# Redesigning an antibody Fv against a PIN domain protein

The target, a PIN domain-containing protein from Bacillales: MAERKSGEMKQYTIDTNVLRYKANSKAEPSHKKAAKLFWKQVIQEIQDGEAIIGVPQEVIRELKFQSSTLSPKENEHISDLLEPCQEVLPDLANINIEHKIREMSAYVRSEFTTVVDERKMEYPAVADSRILHAAYYSDSVLVTSNIKEFLLYPLLFDDWNRLYDLLNKEYVNIPTELYQEIHKDPFFKSLLSDFHGLNQAIEDNEQPDT

The starting Fv: VH: EVQLQQSGPELVKPGASVKMSCKASGYILLEGNMHWVKQKPGQGLEWIGYINLVFGVTKYNEKFKGKATLTSDKSSSTAYMELSSLTSEDSAVYYCARAVNDIYWGQGTLVTVSA VL: DIVMTQSPATLSVTPGDRVSLSCRASQSIGKFLHWYRQKSHESPRLLIKYASTLESGIPSRFSGSGSGSDFTLSINSVEPEDVGVYYCQNAGKYPRTFGSGTKLEIK

Modelled complex:
Amino acid sequence: MAERKSGEMKQYTIDTNVLRYKANSKAEPSHKKAAKLFWKQVIQEIQDGEAIIGVPQEVIRELKFQSSTLSPKENEHISDLLEPCQEVLPDLANINIEHKIREMSAYVRSEFTTVVDERKMEYPAVADSRILHAAYYSDSVLVTSNIKEFLLYPLLFDDWNRLYDLLNKEYVNIPTELYQEIHKDPFFKSLLSDFHGLNQAIEDNEQPDT
Amino acid sequence: EVQLQQSGPELVKPGASVKMSCKASGYILLEGNMHWVKQKPGQGLEWIGYINLVFGVTKYNEKFKGKATLTSDKSSSTAYMELSSLTSEDSAVYYCARAVNDIYWGQGTLVTVSA
Amino acid sequence: DIVMTQSPATLSVTPGDRVSLSCRASQSIGKFLHWYRQKSHESPRLLIKYASTLESGIPSRFSGSGSGSDFTLSINSVEPEDVGVYYCQNAGKYPRTFGSGTKLEIK
Repeated sequence: MAERKSGEMKQYTIDTNVLRYKANSKAEPSHKKAAKLFWKQVIQEIQDGEAIIGVPQEVIRELKFQSSTLSPKENEHISDLLEPCQEVLPDLANINIEHKIREMSAYVRSEFTTVVDERKMEYPAVADSRILHAAYYSDSVLVTSNIKEFLLYPLLFDDWNRLYDLLNKEYVNIPTELYQEIHKDPFFKSLLSDFHGLNQAIEDNEQPDT
Repeated sequence: EVQLQQSGPELVKPGASVKMSCKASGYILLEGNMHWVKQKPGQGLEWIGYINLVFGVTKYNEKFKGKATLTSDKSSSTAYMELSSLTSEDSAVYYCARAVNDIYWGQGTLVTVSA
Repeated sequence: DIVMTQSPATLSVTPGDRVSLSCRASQSIGKFLHWYRQKSHESPRLLIKYASTLESGIPSRFSGSGSGSDFTLSINSVEPEDVGVYYCQNAGKYPRTFGSGTKLEIK
């Protein structure tokens, strides 16, 4: 597997807690500190022209649903944080891709001992599947505090450092031997081929009339 | 492509209120901040505040608290600004602007306060 | 509030000249500085975002530099269509603030 080249434009896709831990006055202090450090680093990268932050439509939906339970100050802080972000397109709910992501996760979870840094792969909820898809479509580093729900993500690529653990401030990579074992499996190859085919159909549909 | 269409010019009397609109079209129905900017004739630009179209959350320049009120209608992708207790100092062009990595400006709404 | 100071107030030039417009922030804003051009009877148009990033569709003769509190917009070879008022904007802190503008005129 190839390492990600230094100095290239980095695209981040963030989940809801990357925003919430920064903005929520009642967040666990260690979580808030981790989010503050991430945002400080990424804002520097944006200022230097080295990064873009994307926010999935599913995250926007979650924030909208939560907004009535957040304080006015928290909602204002989130609105401020969204200013340097861009929307991750497309956000078309795609039941077939969501199902395929969950199907691949379930298969890998049941057929392999997928434990990375003491974290065992979980079966993602529909919302997490949509976030994962948005990150994949935008060719992003996925930033999350919920690593177990996203351990499929690095398996979708042939390079390193695709999944970033917000709380531990480090990339999470699948060990090389485990990665190769999973990628040799004929059924996983079939599922991955299906996943790529479904995403190809979306890419063909992304070019609206200008 | 994002487009911002603002309501037409207003001629109003001192002490009255005026409400103007800014309608967004394109991809921006659910996210981002809509900013409002004042420009008096022959003068520079002054930031009034923003409203987040998703949450309805507002932030104001302290100078405009009590003068400007920002609201939105999510179903029509329209932001509104109401100016109250109008004086001649409020005569200006008012712009809406949308920031989503790129920045888009409306065409402006002229407000003339005249006795 | 961050005060944005632009100079000169007016710049009269001949087509083909290289020009530089100055913008100074009263406090550091990193690279969160945008440049706009406003032509007569038009809304402002973004030229440069984040101090140095050229907006799509803007001619390459425009460039921006600077970080912290001192920023420069450069036009390599001025053309008649470049006439207008140029504003810098603090995009790093609230309230957002604009400079007073530099009017670019053709002799």

HC and LC denote the binder's heavy and light chains, each numbered sequentially. The site is largely helical. HC loops meet the target's hydrophobic Ile60, Leu63, Ile78 and Leu82 and its acidic Glu76, Asp80, Glu83 and Glu87, while LC loops rest on Ile43, Ile46 and Gln47. All structures and outcomes here are computed predictions, plausible but untested by experiment.

Step 1. Is the predicted effect on affinity of isoleucine in place of LC Lys31 positive, negative or null? Strongly negative. The lysine lies against target Gln47, whereas the variant cannot be placed reliably on the target. This polar edge may suit a charged side chain better, though there are no new contacts to confirm it. The starting design remains the parent sequence, the best so far and the basis for the next step.

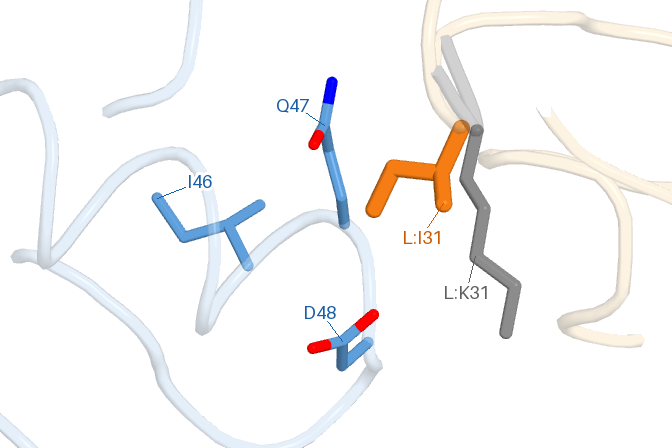
Isoleucine in place of LC Lys31, overlaid on the earlier pose near target Ile46, Gln47 and Asp48, with the old side chain gray, the new one orange and target residues blue. Here and below, any dashes link polar atoms that lie close in one sampled model; some don't hold up in repeat predictions, and the text doesn't count them.

Step 2. Does leucine in place of HC Phe55 make a better predicted binder? Yes, it does. Phenylalanine touches target Leu63, Lys64, Ile78 and Leu82. Leucine keeps only Leu63 and Ile78, but HC Val57 now reaches target Ser79, and HC Val100 reaches Gln86. The smaller hydrophobic side chain may let the loops settle more closely. The replacement is kept.

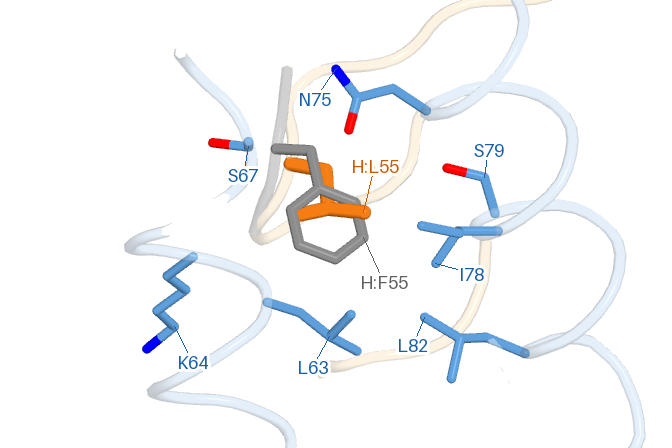
Leucine in place of HC Phe55, near target Leu63, Lys64, Ile78 and Leu82.

Step 3. With phenylalanine in place of HC Tyr27 and leucine in place of HC Asn52, is modelled binding tighter or looser than in the parent sequence? Much looser. Beforehand, Tyr27 touches target Pro208 and Asn52 sits against Ser79; afterwards, no dependable binding arrangement emerges. This step cannot apportion the loss between the replacements, and both are dropped.

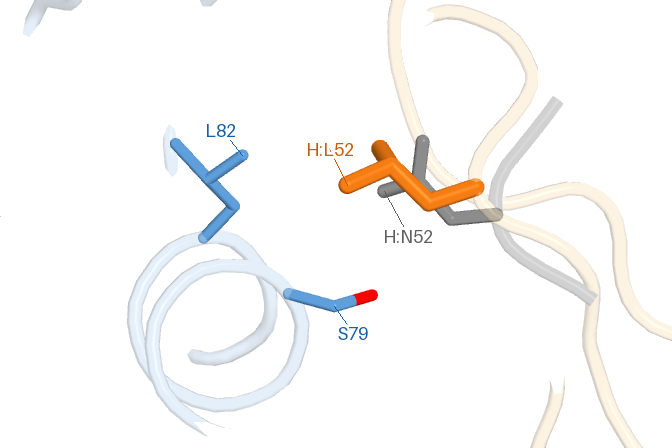
Leucine in place of HC Asn52, near target Ser79 and Leu82.

Step 4. Do aspartate in place of HC Asn101 and phenylalanine in place of LC Thr53 improve binding? No, predicted binding goes down. Aspartate still touches target Gln86 but loses asparagine's hydrogen bond to it, and HC Glu31 leaves target Ile60. Phenylalanine presses on target Asp48 and Gly49, which threonine only grazes. The lost bond and extra negative charge near an acidic surface may outweigh that packing. Neither is kept.

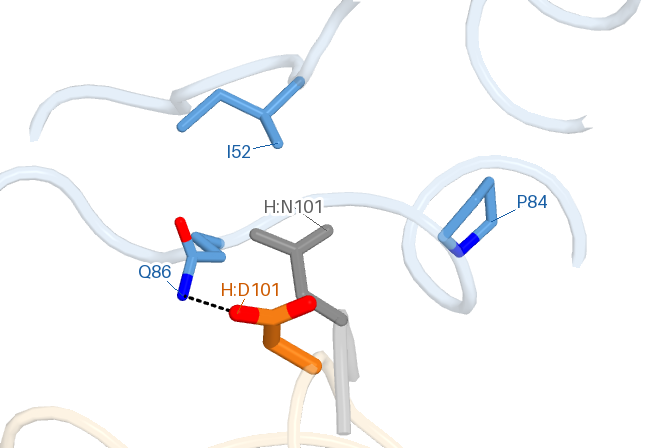
Aspartate in place of HC Asn101, near target Ile52, Pro84 and Gln86.

Step 5. What do histidine in place of HC Tyr27 and tyrosine in place of HC Leu30 do to computed binding? They leave it essentially unchanged. Position 27 gives up target Pro208, suggesting that this contact matters little, and neither residue at position 30 engages the target consistently. The parent sequence stays.

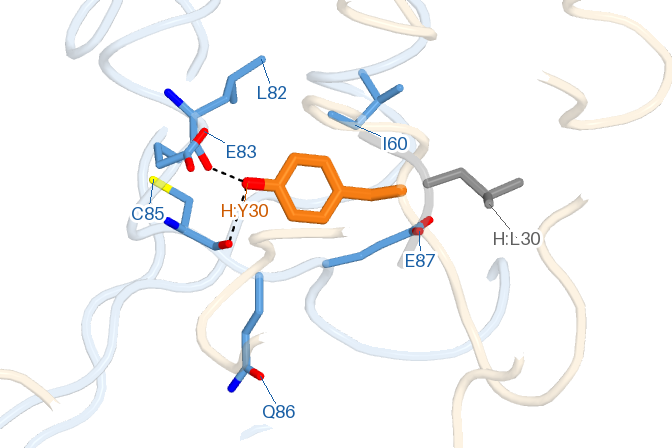
Tyrosine in place of HC Leu30, shown with target Ile60, Leu82 and Glu87.

Step 6. Is the expected effect on affinity of serine in place of HC Gly26 and leucine in place of LC Tyr50 positive, negative or null? Roughly null. Position 26 makes no lasting contact either way. Leucine trades target Ile46 and Gln47 for Cys85, and the binder shifts. Hydrogen bonds form to target Gln57 and Gln47 while contacts with Gln86 disappear, so gains may offset losses. Neither replacement is carried forward.

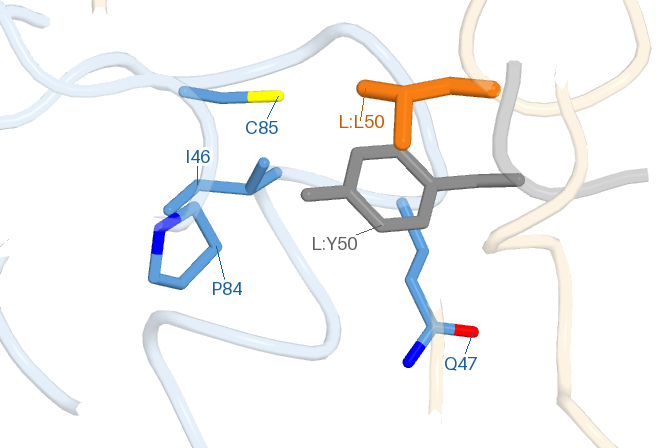
Leucine in place of LC Tyr50, near target Ile46, Gln47 and Cys85.

Step 7. Do phenylalanine in place of HC Glu31 and glycine in place of HC Val100 make a better predicted binder? Yes, they do. Glutamate touches target Ile60 but sits near the similarly charged Glu87. Phenylalanine removes that likely repulsion and nestles among target Val55, Ile60, Leu82, Cys85, Gln86 and Glu87. Glycine exchanges valine's packing against Gln86 for a backbone-to-backbone hydrogen bond with target Glu83, which also gains contact with HC Ala99 and a salt bridge with LC Arg96. HC Asn101 loses its hydrogen bond to Gln86. Either replacement could drive the gain, and both enter the parent sequence.

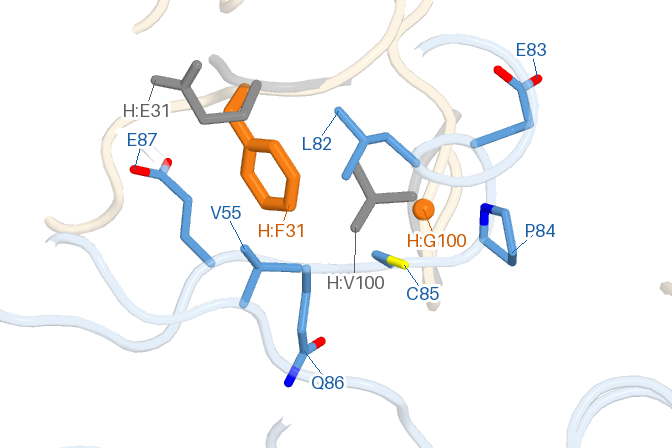
Phenylalanine in place of HC Glu31 and glycine in place of HC Val100, near target Val55, Leu82, Glu83 and Glu87.

Step 8. With glutamine in place of HC Val54 and methionine in place of HC Asn101, is modelled binding tighter or looser? Looser. Valine rests on target Ile60 and Lys64, which the more polar glutamine merely brushes. Methionine retains target Ile52 and adds Gln86, but HC Gly100 loses its bond to Glu83, and HC Leu55 trades Asn75 and Ile78 for Lys64. These losses plausibly explain the decline, and the pair is discarded.

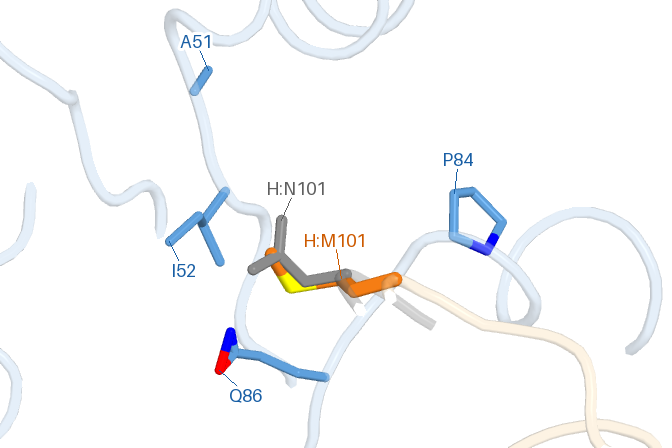
Methionine in place of HC Asn101, near target Ile52, Pro84 and Gln86.

Step 9. Does phenylalanine in place of HC Tyr50 improve binding? Yes, predicted binding goes up. Tyrosine lies against target Ser79 and hydrogen-bonds to Asp80; without the hydroxyl, the ring hardly reaches either. Those local losses do not explain the gain. It may arise elsewhere, since HC Asn101 now touches target Gln86 and LC Thr53 hydrogen-bonds to the backbone of Gly49. Phenylalanine joins the parent sequence.

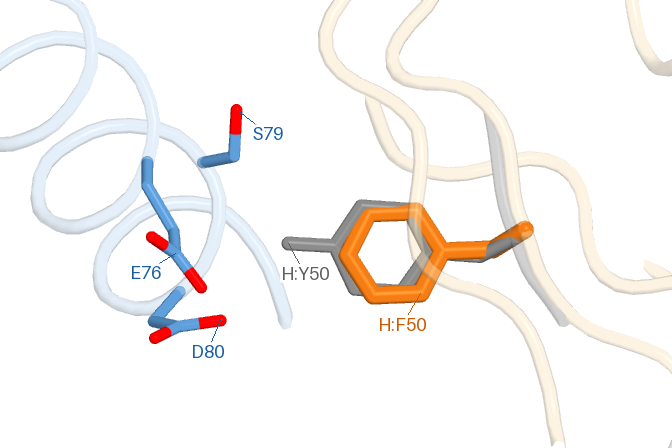
Phenylalanine in place of HC Tyr50, near target Glu76, Ser79 and Asp80.

Step 10. What does isoleucine in place of LC Phe32 do to computed binding? It leaves it about the same. The smaller side chain holds target Gln47 but loses Ile43, and LC Thr53 loses its hydrogen bonds to the target backbone. These contacts appear dispensable here. Phe32 stays.

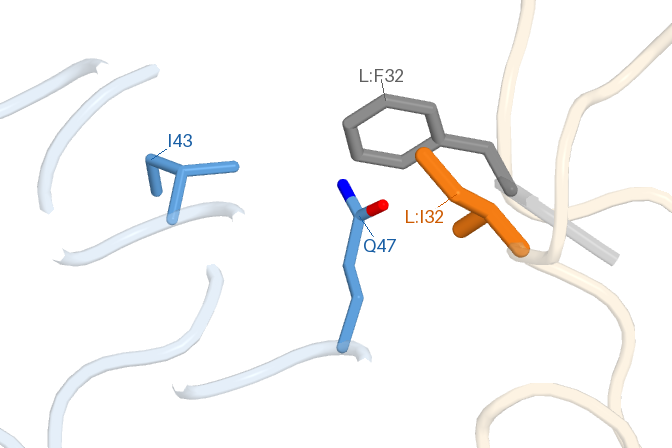
Isoleucine in place of LC Phe32, near target Ile43 and Gln47.

Step 11. Is the predicted effect on affinity of aspartate in place of both HC Val54 and LC Tyr50 positive, negative or null? Strongly negative. Valine's packing against target Ile60, Leu63 and Lys64 dwindles to a glancing touch on Lys64, and LC position 50 lets go of Ile46 and Gln47. Among other rearrangements, HC Asn33 loses its bond to the target's Ser79 backbone. Charged groups probably suit these hydrophobic patches poorly, though neither replacement is tested alone. Both are rejected.

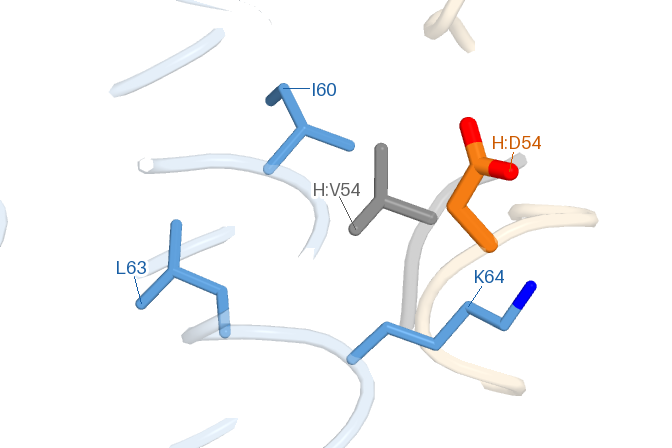
Aspartate in place of HC Val54, near target Ile60, Leu63 and Lys64.

Step 12. Does isoleucine in place of LC Thr53 make a better predicted binder? No, it is much the same. Threonine hydrogen-bonds to the backbone of target Gln47 and Gly49. Isoleucine, lacking a hydroxyl, leans on both instead, and LC Lys31 gains contact with Gln47. Packing may compensate for the lost bonds. Threonine is retained.

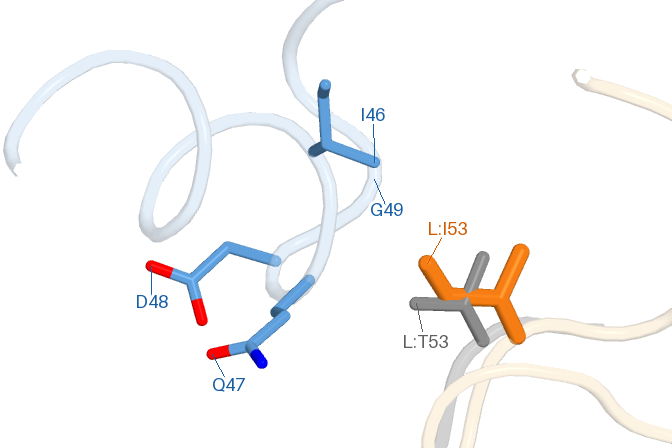
Isoleucine in place of LC Thr53, near target Gln47, Asp48 and Gly49.

Step 13. With isoleucine in place of HC Asn52, is modelled binding tighter or looser? Much looser. Asparagine sits against target Ser79, and the variant yields no trustworthy complex. Together with step 3, this suggests that the position needs a compact polar side chain and tolerates branched hydrophobic ones poorly. Asparagine stays.

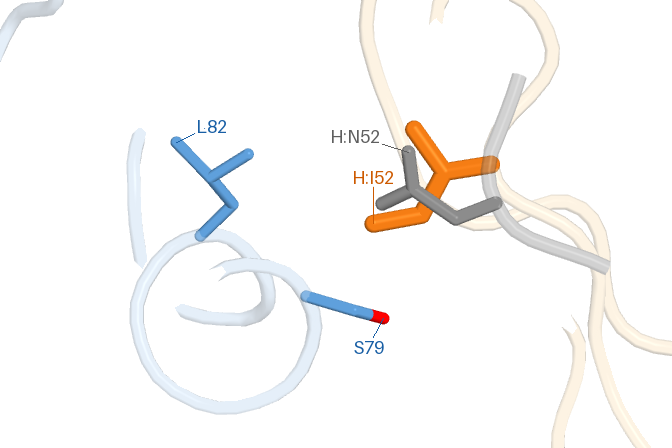
Isoleucine in place of HC Asn52, near target Ser79 and Leu82.

Step 14. Does arginine in place of HC Tyr27 improve binding? No, predicted binding holds about level. Tyrosine now rests on target Leu89, which arginine only skims. As in step 5, this position seems to contribute little, and the parent sequence is unchanged.

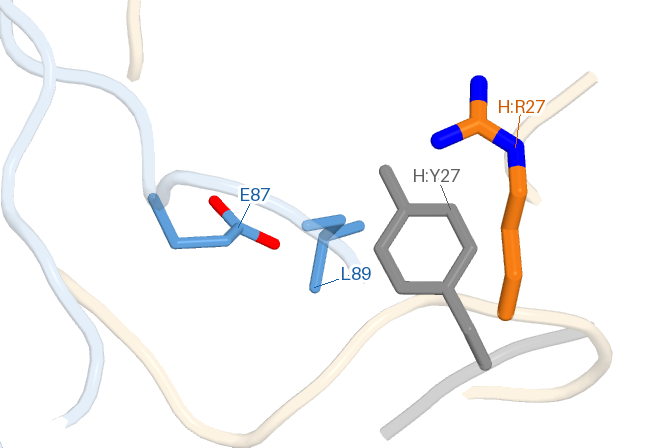
Arginine in place of HC Tyr27, near target Glu87 and Leu89.

The best design carries HC Phe31, Phe50, Leu55 and Gly100 from steps 2, 7 and 9, and is predicted to bind far better than the start.

Its sequence: VH: EVQLQQSGPELVKPGASVKMSCKASGYILLFGNMHWVKQKPGQGLEWIGFINLVLGVTKYNEKFKGKATLTSDKSSSTAYMELSSLTSEDSAVYYCARAGNDIYWGQGTLVTVSA VL: DIVMTQSPATLSVTPGDRVSLSCRASQSIGKFLHWYRQKSHESPRLLIKYASTLESGIPSRFSGSGSGSDFTLSINSVEPEDVGVYYCQNAGKYPRTFGSGTKLEIK

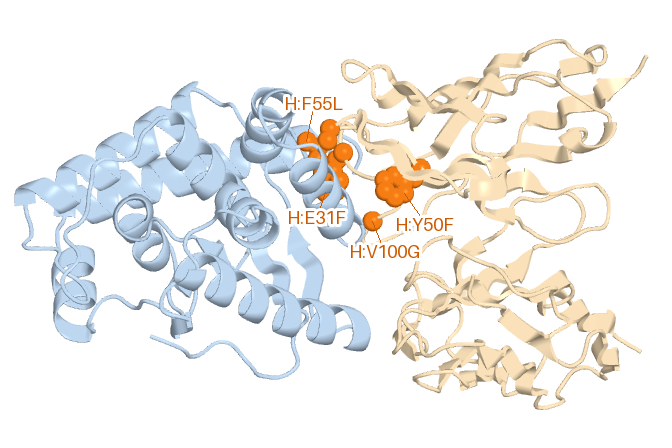
The final complex, with the target pale blue, the binder pale orange and side chains that differ from the start as orange spheres.

Against this target, the predictions favor hydrophobic side chains over the patch around Ile60, Leu63, Ile78 and Leu82: phenylalanine at HC 31, valine at HC 54 and leucine rather than phenylalanine at HC 55. Phe31 earns its place jointly with HC Gly100, whose backbone bonds to target Glu83.

The favored design also gives the acidic helix polar and positive partners. HC Asn33, HC His35 and LC Arg96 meet target Glu83, HC Lys59 pairs with Glu76 and Asp80, and LC Tyr94 bonds to Asp80, although no step varies these. Not every hydrogen bond helps, since phenylalanine outperforms tyrosine at HC 50.

The predictions favor keeping HC Asn52 beside target Ser79 and LC Lys31, which ends in a salt bridge with Asp48; isoleucine at either is very costly. Paired replacements argue more tentatively against polar or acidic residues at HC 54, aspartate at LC 50, and aspartate or methionine at HC 101. HC 27 appears permissive, and LC 32 and LC 53 accept isoleucine without gain.